Designing a nanobody against a DUF4926 protein

The target is a DUF4926 domain-containing protein from Cyanobacteriota. Its binding site is a largely hydrophobic patch of strands bordered by charged loop residues.

Target sequence: MSQIKEYDVVALTENVQAIHKETGQPILLQRGQVGTVVMVFDREAFLIDFSDSKGTTYAMETLPASKLMHLIYEPTEYAK

Starting nanobody: EVQLVESGGGLVQAGGSLRLSCAASGFTISNADMDWYRQAPGKQRVVVASILIGGVTGYSNSVKGRFTISRDNAKNTVYLQMNSLKPEDTAVYYCAAKDYANSDEVKFYWGQGTQVTVSS

Predicted structure:
């Protein structure tokens, strides 16, 4: 299993109850929801930034590696 | 009324140290995740250190090994010890809180910031 690092892009492997950053109200983040790792904690937990299409953060959640899948965003270099 | 007041910023030479303080009032930091952010001129505000309610700490890779976040619940104060400072650490440093004291309504708070300038 590859090690998740700062600024990796990740997806949720399961639904996660979260708190909306602006309203403080519960929201459900779904399996497949995409976020960016902004901090790694020593206990294999990660602070994930969930942003909308405008780049505005709507949730920041600390999640264990077991609920995250590292995504490969960029293709490999193209042959000439 | 909730306030976060940062102090301890200033001008320091590269390789030097500073200790920032964030004094909280109007809420109890033992019920909060506490963060330090920084914003360099022309750049986004980014998190550099975090201490969770349970005492677990985290650091961005840019400061890991040089900065240490801590809290003193009796003084209701969070600290950032900054060692081996580099010119790239020059920024306004902000204290922030995610207060879980009311589980029905999580509150987010920001301080006004303190300037740190690291000269070569």
């Amino acid at each position: 299993m590859s090690q998740i690092k700062e600024y990796d892009v990740v997806a949720l492997t399961e639904n996660v109850q979260a708190i909306h950053k602006e309203t403080g109200q519960p929201i459900l983040l779904q399996r497949g929801q995409v976020g960016t790792v902004v901090m790694v904690f020593d206990r294999e937990a990660f602070l994930i930034d969930f942003s909308d299409s405008k780049g505005t953060t709507y949730a920041m959640e600390t999640l264990p590696a077991s609920k995250l899948m590292h995504l490969i965003y960029e293709p490999t270099e193209y042959a000439k | 009324e909730v306030q976060l007041v940062e102090s301890g910023g200033g001008l320091v030479q590269a390789g030097g140290s500073l200790r920032l303080s964030c004094a909280a009032s109007g809420f109890t930091i033992s019920n909060a995740d506490m963060d330090w952010y920084r914003q360099a001129p022309g750049k986004q505000r980014v998190v550099v250190a975090s201490i969770l309610i349970g005492g677990v700490t985290g650091y961005s890779n840019s400061v890991k090994g040089r900065f240490t976040i801590s809290r003193d619940n009796a003084k209701n104060t969070v600290y950032l010890q900054m060692n081996s400072l580099k010119p790239e650490d020059t920024a306004v440093y902000y204290c922030a809180a995610k207060d879980y004291a009311n589980s029905d309504e999580v509150k987010f708070y920001w301080g006004q910031g303190t300037q740190v300038t690291v000269s070569s």

All structures and binding outcomes here are computed predictions, not measurements. Numbering runs sequentially along each chain, without an antibody scheme.

Initially, binder V47, S50, L52 and V56 together cover target V38, M39 and F41, while binder N61 meets target E6. In CDR3, binder K98, V106 and F108 reach target M60, I19 and K21, respectively. Each design mutates the parent, meaning the best design so far.

Binder V56, in CDR2, rests against target F41. Does V to N at position 56 hurt binding?

Prediction: No, it helps, and this design becomes the parent. N56 keeps the F41 contact and hydrogen bonds to the backbone of target D42. Valine's side chain cannot make that bond, which probably explains the gain.

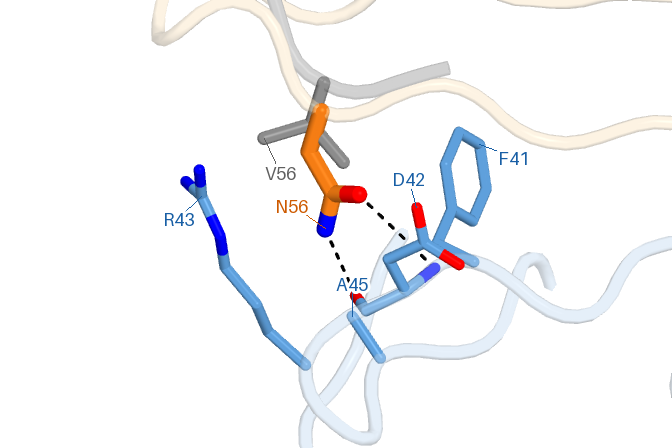
V to N at position 56 beside target F41, D42, R43 and A45, with the old side chain gray, the new orange and target residues blue. The close-ups each come from a single predicted structure, whose polar contacts are dashed; a bond that most other predictions lack is treated as absent in the text.

In CDR2, binder G58 grazes target M39, V40 and F41, and binder Y59 grazes target E6, M39 and V40. Which way does affinity move with G to Y at position 58 and Y to M at position 59?

Prediction: Sharply downward. No reliable binding arrangement emerges. A ring replacing glycine may crowd the target strand, though neither mutation is isolated.

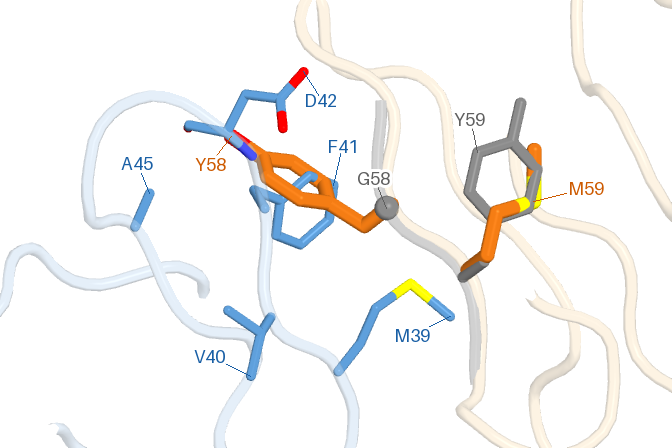
G to Y at position 58 and Y to M at position 59, overlaid on the parent's pose near target M39 through D42.

Binder T57 brushes target F41 and D42, while I53 in CDR2 and Y100 in CDR3 make no lasting contact. Do I to L at position 53, T to K at position 57 and Y to K at position 100 damage the interface?

Prediction: No, binding likely benefits, and all three carry forward. K57 forms a backbone-to-backbone hydrogen bond with target D42. Binder L52 reaches target T62, and binder N56 lies against target R43 and bonds to its backbone. Binder S50 loses target M39, and binder F108 loses target K21. CDR2 seems to settle closer to the target loop, but no single mutation can be credited.

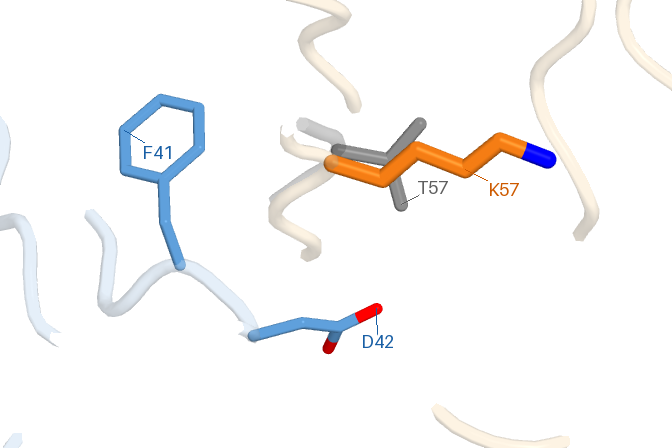
T to K at position 57 beside target F41 and D42.

Binder G58 skims target M39 through F41. Would you expect G to I at position 58 to help engagement?

Prediction: No, it should hinder it severely. The nanobody cannot be placed with confidence. This mutation suffices alone, suggesting that a branched side chain has no room against the strand.

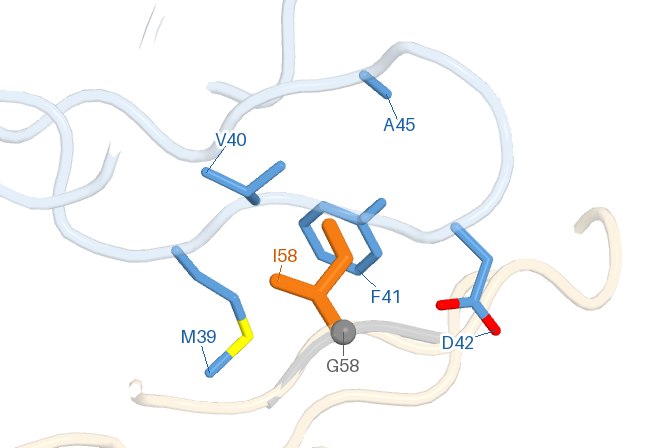
G to I at position 58, overlaid on the parent's pose near target M39 through D42.

Binder S103 and E105, in CDR3, have no consistent target partners. With S to I at position 103 and E to Y at position 105, is binding stronger or weaker than the parent's?

Prediction: Neither, it is about on par, and the parent stays. Y105 leans on target Q25, an edge contact that apparently adds little.

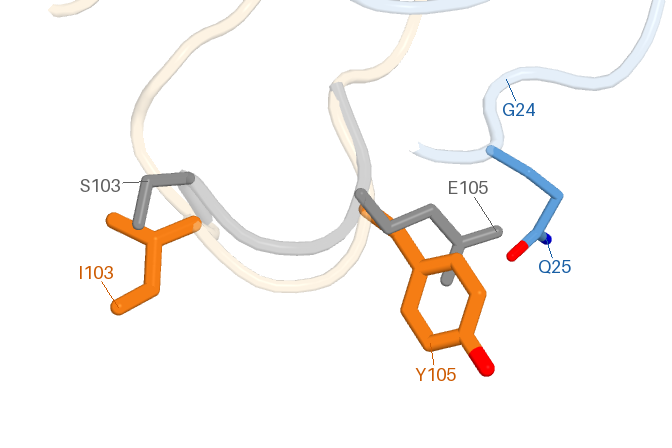
S to I at position 103 and E to Y at position 105, with target G24 and Q25.

Binder Y59 lightly touches target E6, M39 and V40, and binder F108 now rests on target I19. Do Y to R at position 59 and F to W at position 108 hurt binding?

Prediction: No, they help, and both join the parent. R59 forms a salt bridge with target D42, and W108 lies against target K21. Charge pairing and a broad ring beside lysine's hydrocarbon stem could both contribute.

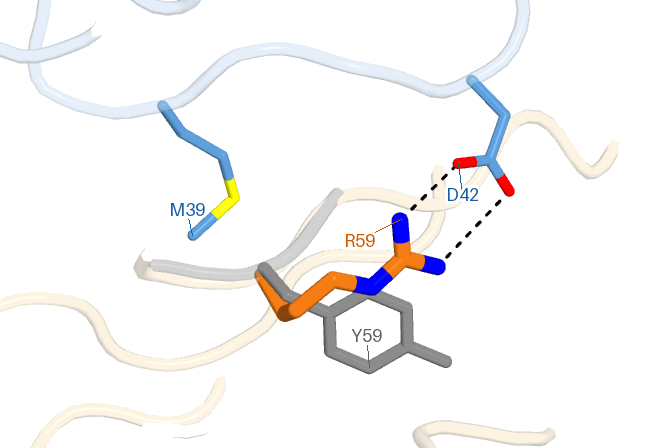
Y to R at position 59 beside target M39 and D42.

In CDR2, binder G55 grazes target R43, while binder N56 contacts target F41 and R43 and bonds to the D42 and R43 backbone. Where does affinity go with G to Q at position 55 and N to W at position 56?

Prediction: Steeply downward, with no dependable model of the complex. Tryptophan probably cannot reproduce asparagine's bonds, and replacing glycine may strain the loop.

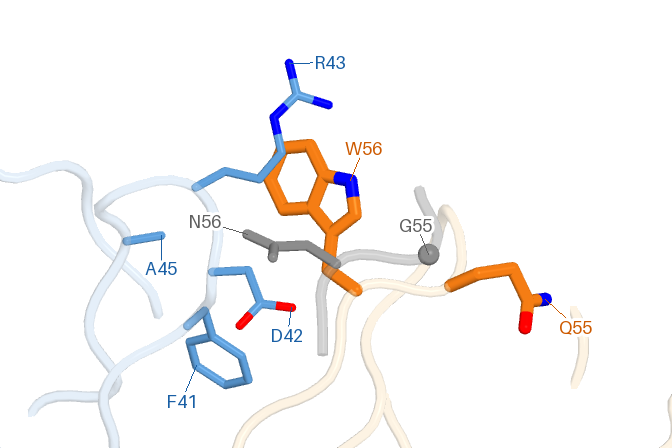
G to Q at position 55 and N to W at position 56 near target F41 through R43.

Binder N56 holds the target loop's backbone, G58 skirts the adjoining strand, and R59 pairs with target D42. Is the interface damaged by N to Y at position 56, G to W at position 58 and R to Y at position 59?

Prediction: Yes, binding likely suffers greatly. The new contacts are uncertain, but tyrosine cannot keep the salt bridge, and bulk at position 58 could suffice to explain the loss.

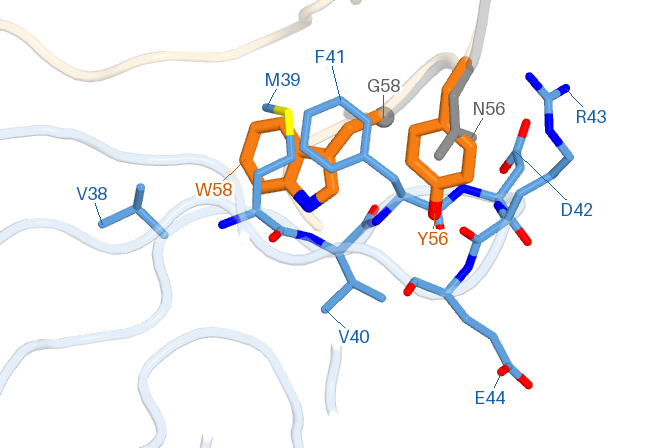
N to Y at position 56 and G to W at position 58, overlaid on the parent's pose near target V38 through E44.

Binder S103 still lacks a steady contact. Should S to I at position 103, on its own, help engagement?

Prediction: No, engagement seems unaffected, and the parent is kept. I103 finds no partner either, so its hydrophobic surface presumably goes unused.

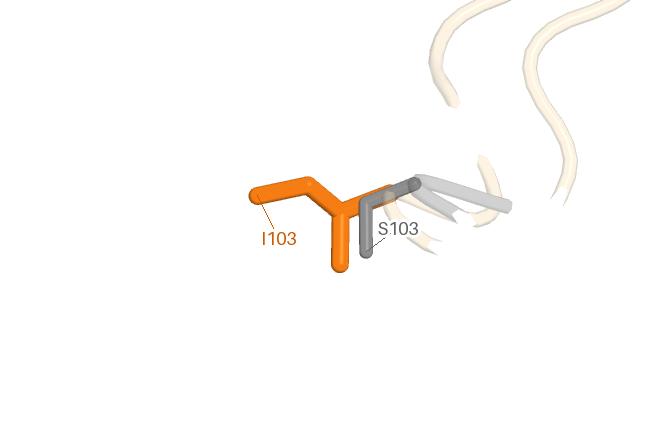
S to I at position 103, with no target residue near enough to draw.

Binder N56 sits against target F41 and R43, bonding to the D42 and R43 backbone. Does N to D at position 56 give a stronger or weaker binder?

Prediction: Neither, it roughly matches the parent, which keeps N56. The similarly shaped D56 preserves these contacts, and its negative charge near target D42 has no evident net cost.

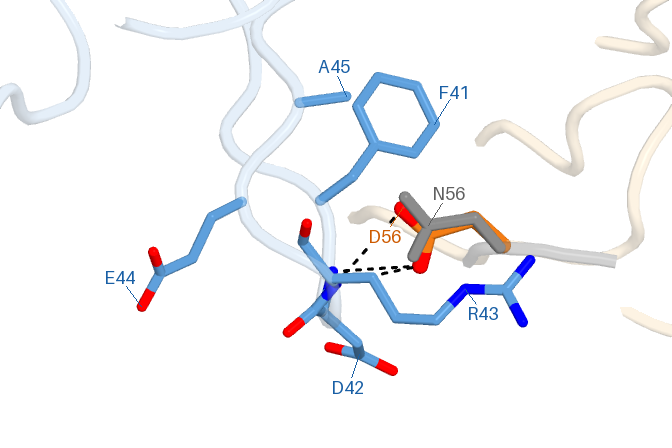
N to D at position 56 beside target F41 through A45.

Binder L52 contacts target F41 and T62, while G55 and G58 lightly touch the target loop and strand, respectively. Do L to M at position 52, G to E at position 55 and G to W at position 58 hurt binding?

Prediction: Yes, badly. No trustworthy placement results. Crowding at position 58 is a plausible cause, although the other mutations may contribute.

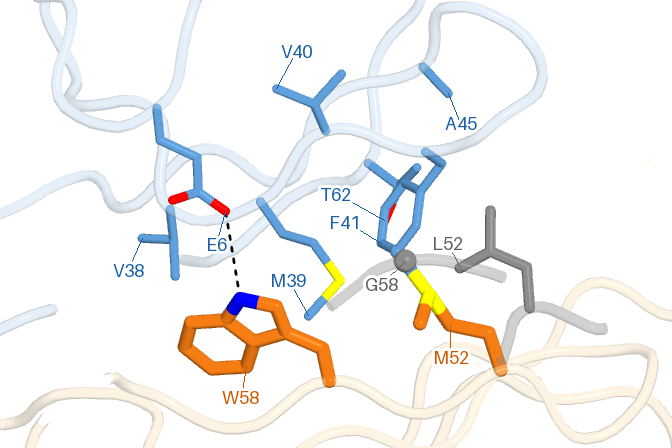
L to M at position 52 and G to W at position 58 near target V38 through F41 and T62.

Binder N31, in CDR1, has no stable contact, N56 bonds to the target loop, and G58 brushes the strand. How does affinity move with N to T at position 31, N to V at position 56 and G to F at position 58?

Prediction: Far downward, and the bound arrangement is uncertain. The starting design accommodates V56, so suspicion falls mainly on F58.

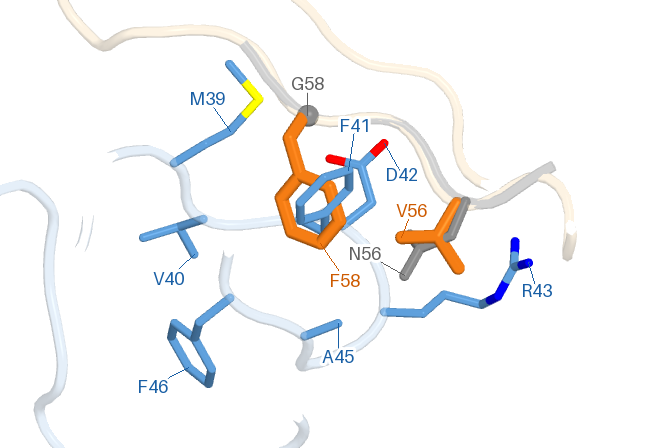
N to V at position 56 and G to F at position 58, overlaid on the parent's pose near target M39 through R43.

Binder G58 makes only glancing contact with target M39 through F41. Does G to D at position 58 damage the interface?

Prediction: Yes, binding likely suffers heavily, with no convincing complex. Short, charged aspartate fares like hydrophobic isoleucine, suggesting a need for glycine's size or backbone freedom.

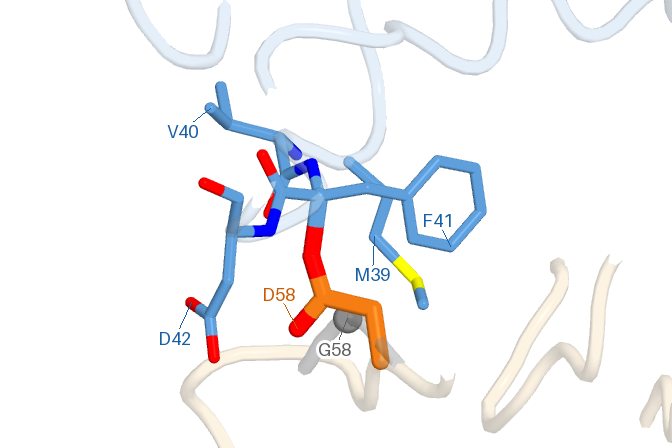
G to D at position 58 beside target M39 through D42.

Binder K57 and R59 engage target D42, and binder W108 meets target K21. Would restoring the starting residues help, with K to T at position 57, R to Y at position 59 and W to F at position 108?

Prediction: No, engagement should be much poorer. T57 and Y59 merely graze the target, and F108 has no steady partner. Binder N56 gains packing against target D42, but it and binder G54 lose their hydrogen bonds to target R43. A looser hold on this loop probably contributes.

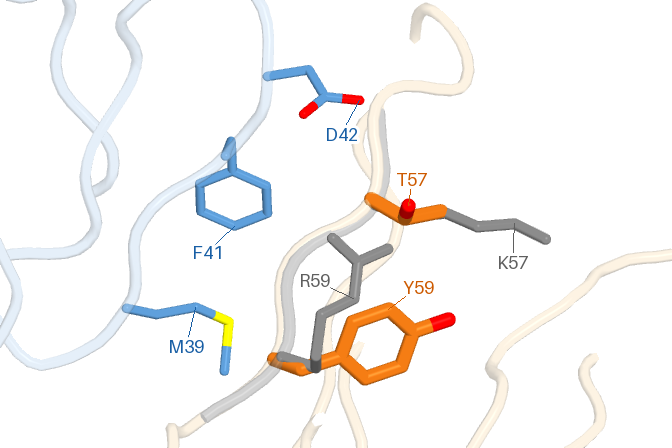
K to T at position 57 and R to Y at position 59 near target M39, F41 and D42.

Binder S50, in CDR2, touches target F41, binder G58 skims the same strand, and binder W108 rests on target K21. Is binding stronger or weaker with S to M at position 50, G to W at position 58 and W to E at position 108?

Prediction: Much weaker. Without a reliable structure the effects cannot be separated, but the result fits the other replacements of G58.

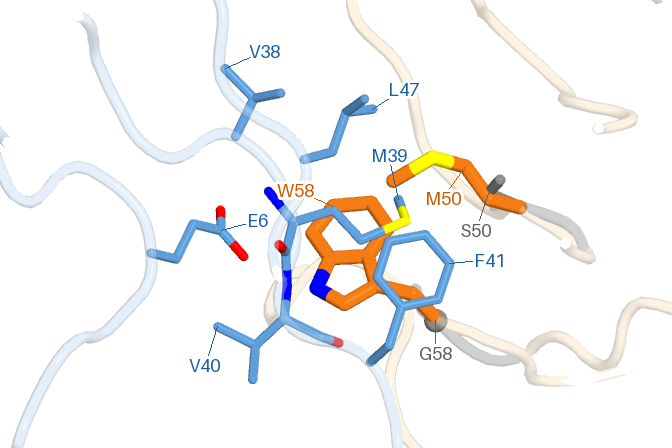
S to M at position 50 and G to W at position 58, overlaid on the parent's pose near target V38 through F41 and L47.

Binder L52 lies against target F41 and T62, while binder N56 and K57 bond to the target loop's backbone. Do L to Y at position 52, N to I at position 56 and K to T at position 57 hurt binding?

Prediction: Yes, severely. Y52 keeps leucine's partners, and T57 keeps the backbone bond. I56 contacts target F41, D42 and R43 without hydrogen bonding, and binder G54 loses its bond to R43. Packing seems a poor substitute for those bonds, though no mutation is isolated.

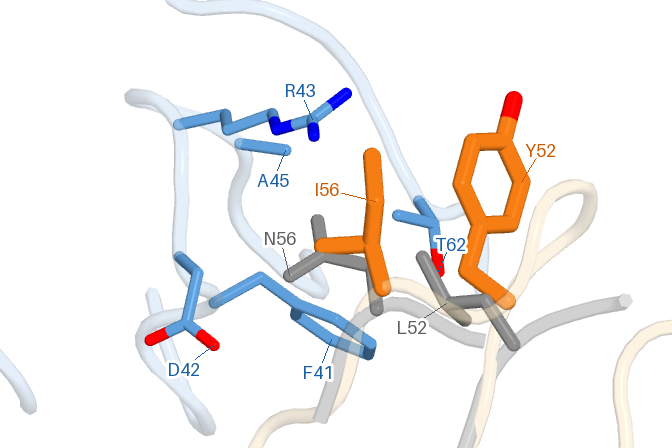
L to Y at position 52 and N to I at position 56 near target F41 through R43 and T62.

Binder S50 contacts target F41, and binder G58 just reaches target M39 through F41. Which way does affinity move with S to M at position 50 and G to N at position 58?

Prediction: Sharply downward, despite new contacts. Both residues touch target F41, M50 adds target L47, and N58 bonds to the target V40 backbone. In the framework, binder Q44 bonds to the backbone of target G55 and T57, and binder V47 trades target V38 for M60. However, binder G54 and N56 lose their bonds to target R43 and D42, respectively. The nanobody may shift to fit the larger residues, at the expense of its hold on the loop.

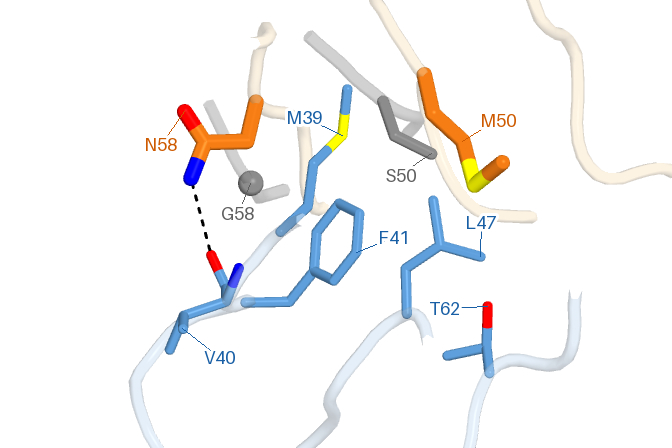
S to M at position 50 and G to N at position 58 near target M39 through F41, L47 and T62.

The best design overall combines V to N at position 56, I to L at position 53, T to K at position 57, Y to K at position 100, Y to R at position 59 and F to W at position 108. It is predicted to bind far better than the start, with moderate confidence in its interface.

Final sequence: EVQLVESGGGLVQAGGSLRLSCAASGFTISNADMDWYRQAPGKQRVVVASILLGGNKGRSNSVKGRFTISRDNAKNTVYLQMNSLKPEDTAVYYCAAKDKANSDEVKWYWGQGTQVTVSS

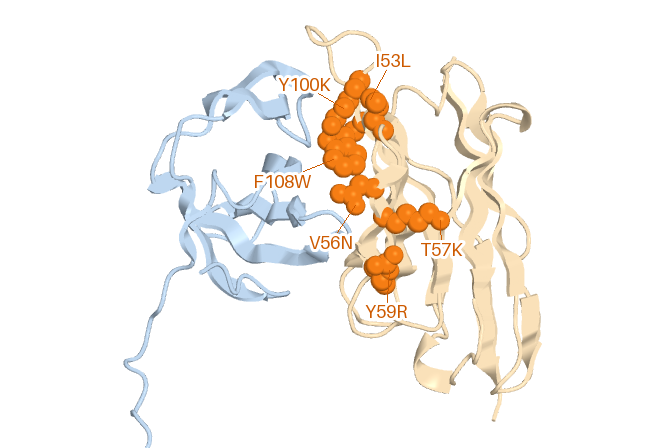
The final complex, with the target pale blue, the binder pale orange and side chains differing from the start as orange spheres.

The predictions favor a binder that covers target V38, M39 and F41 with hydrophobic V47 and L52 and small S50, while CDR2 bonds to target D42 and R43. On the binder, that means a short polar residue, N or D, at position 56, and backbone bonds from positions 54 and 57. Positive R59 for target D42 and aromatic W108 for target K21 are favored as a pair. Around this core, binder N61 meets target E6, binder K98 engages target M60 and E61, and binder V106 and W110 rest on target I19 and K21.

The predictions give no reward for hydrophobic additions at binder positions 103 and 105, and they disfavor combinations placing bulky or hydrophobic residues at position 56. Above all, they favor keeping G58: every design that replaces it is predicted to bind far worse.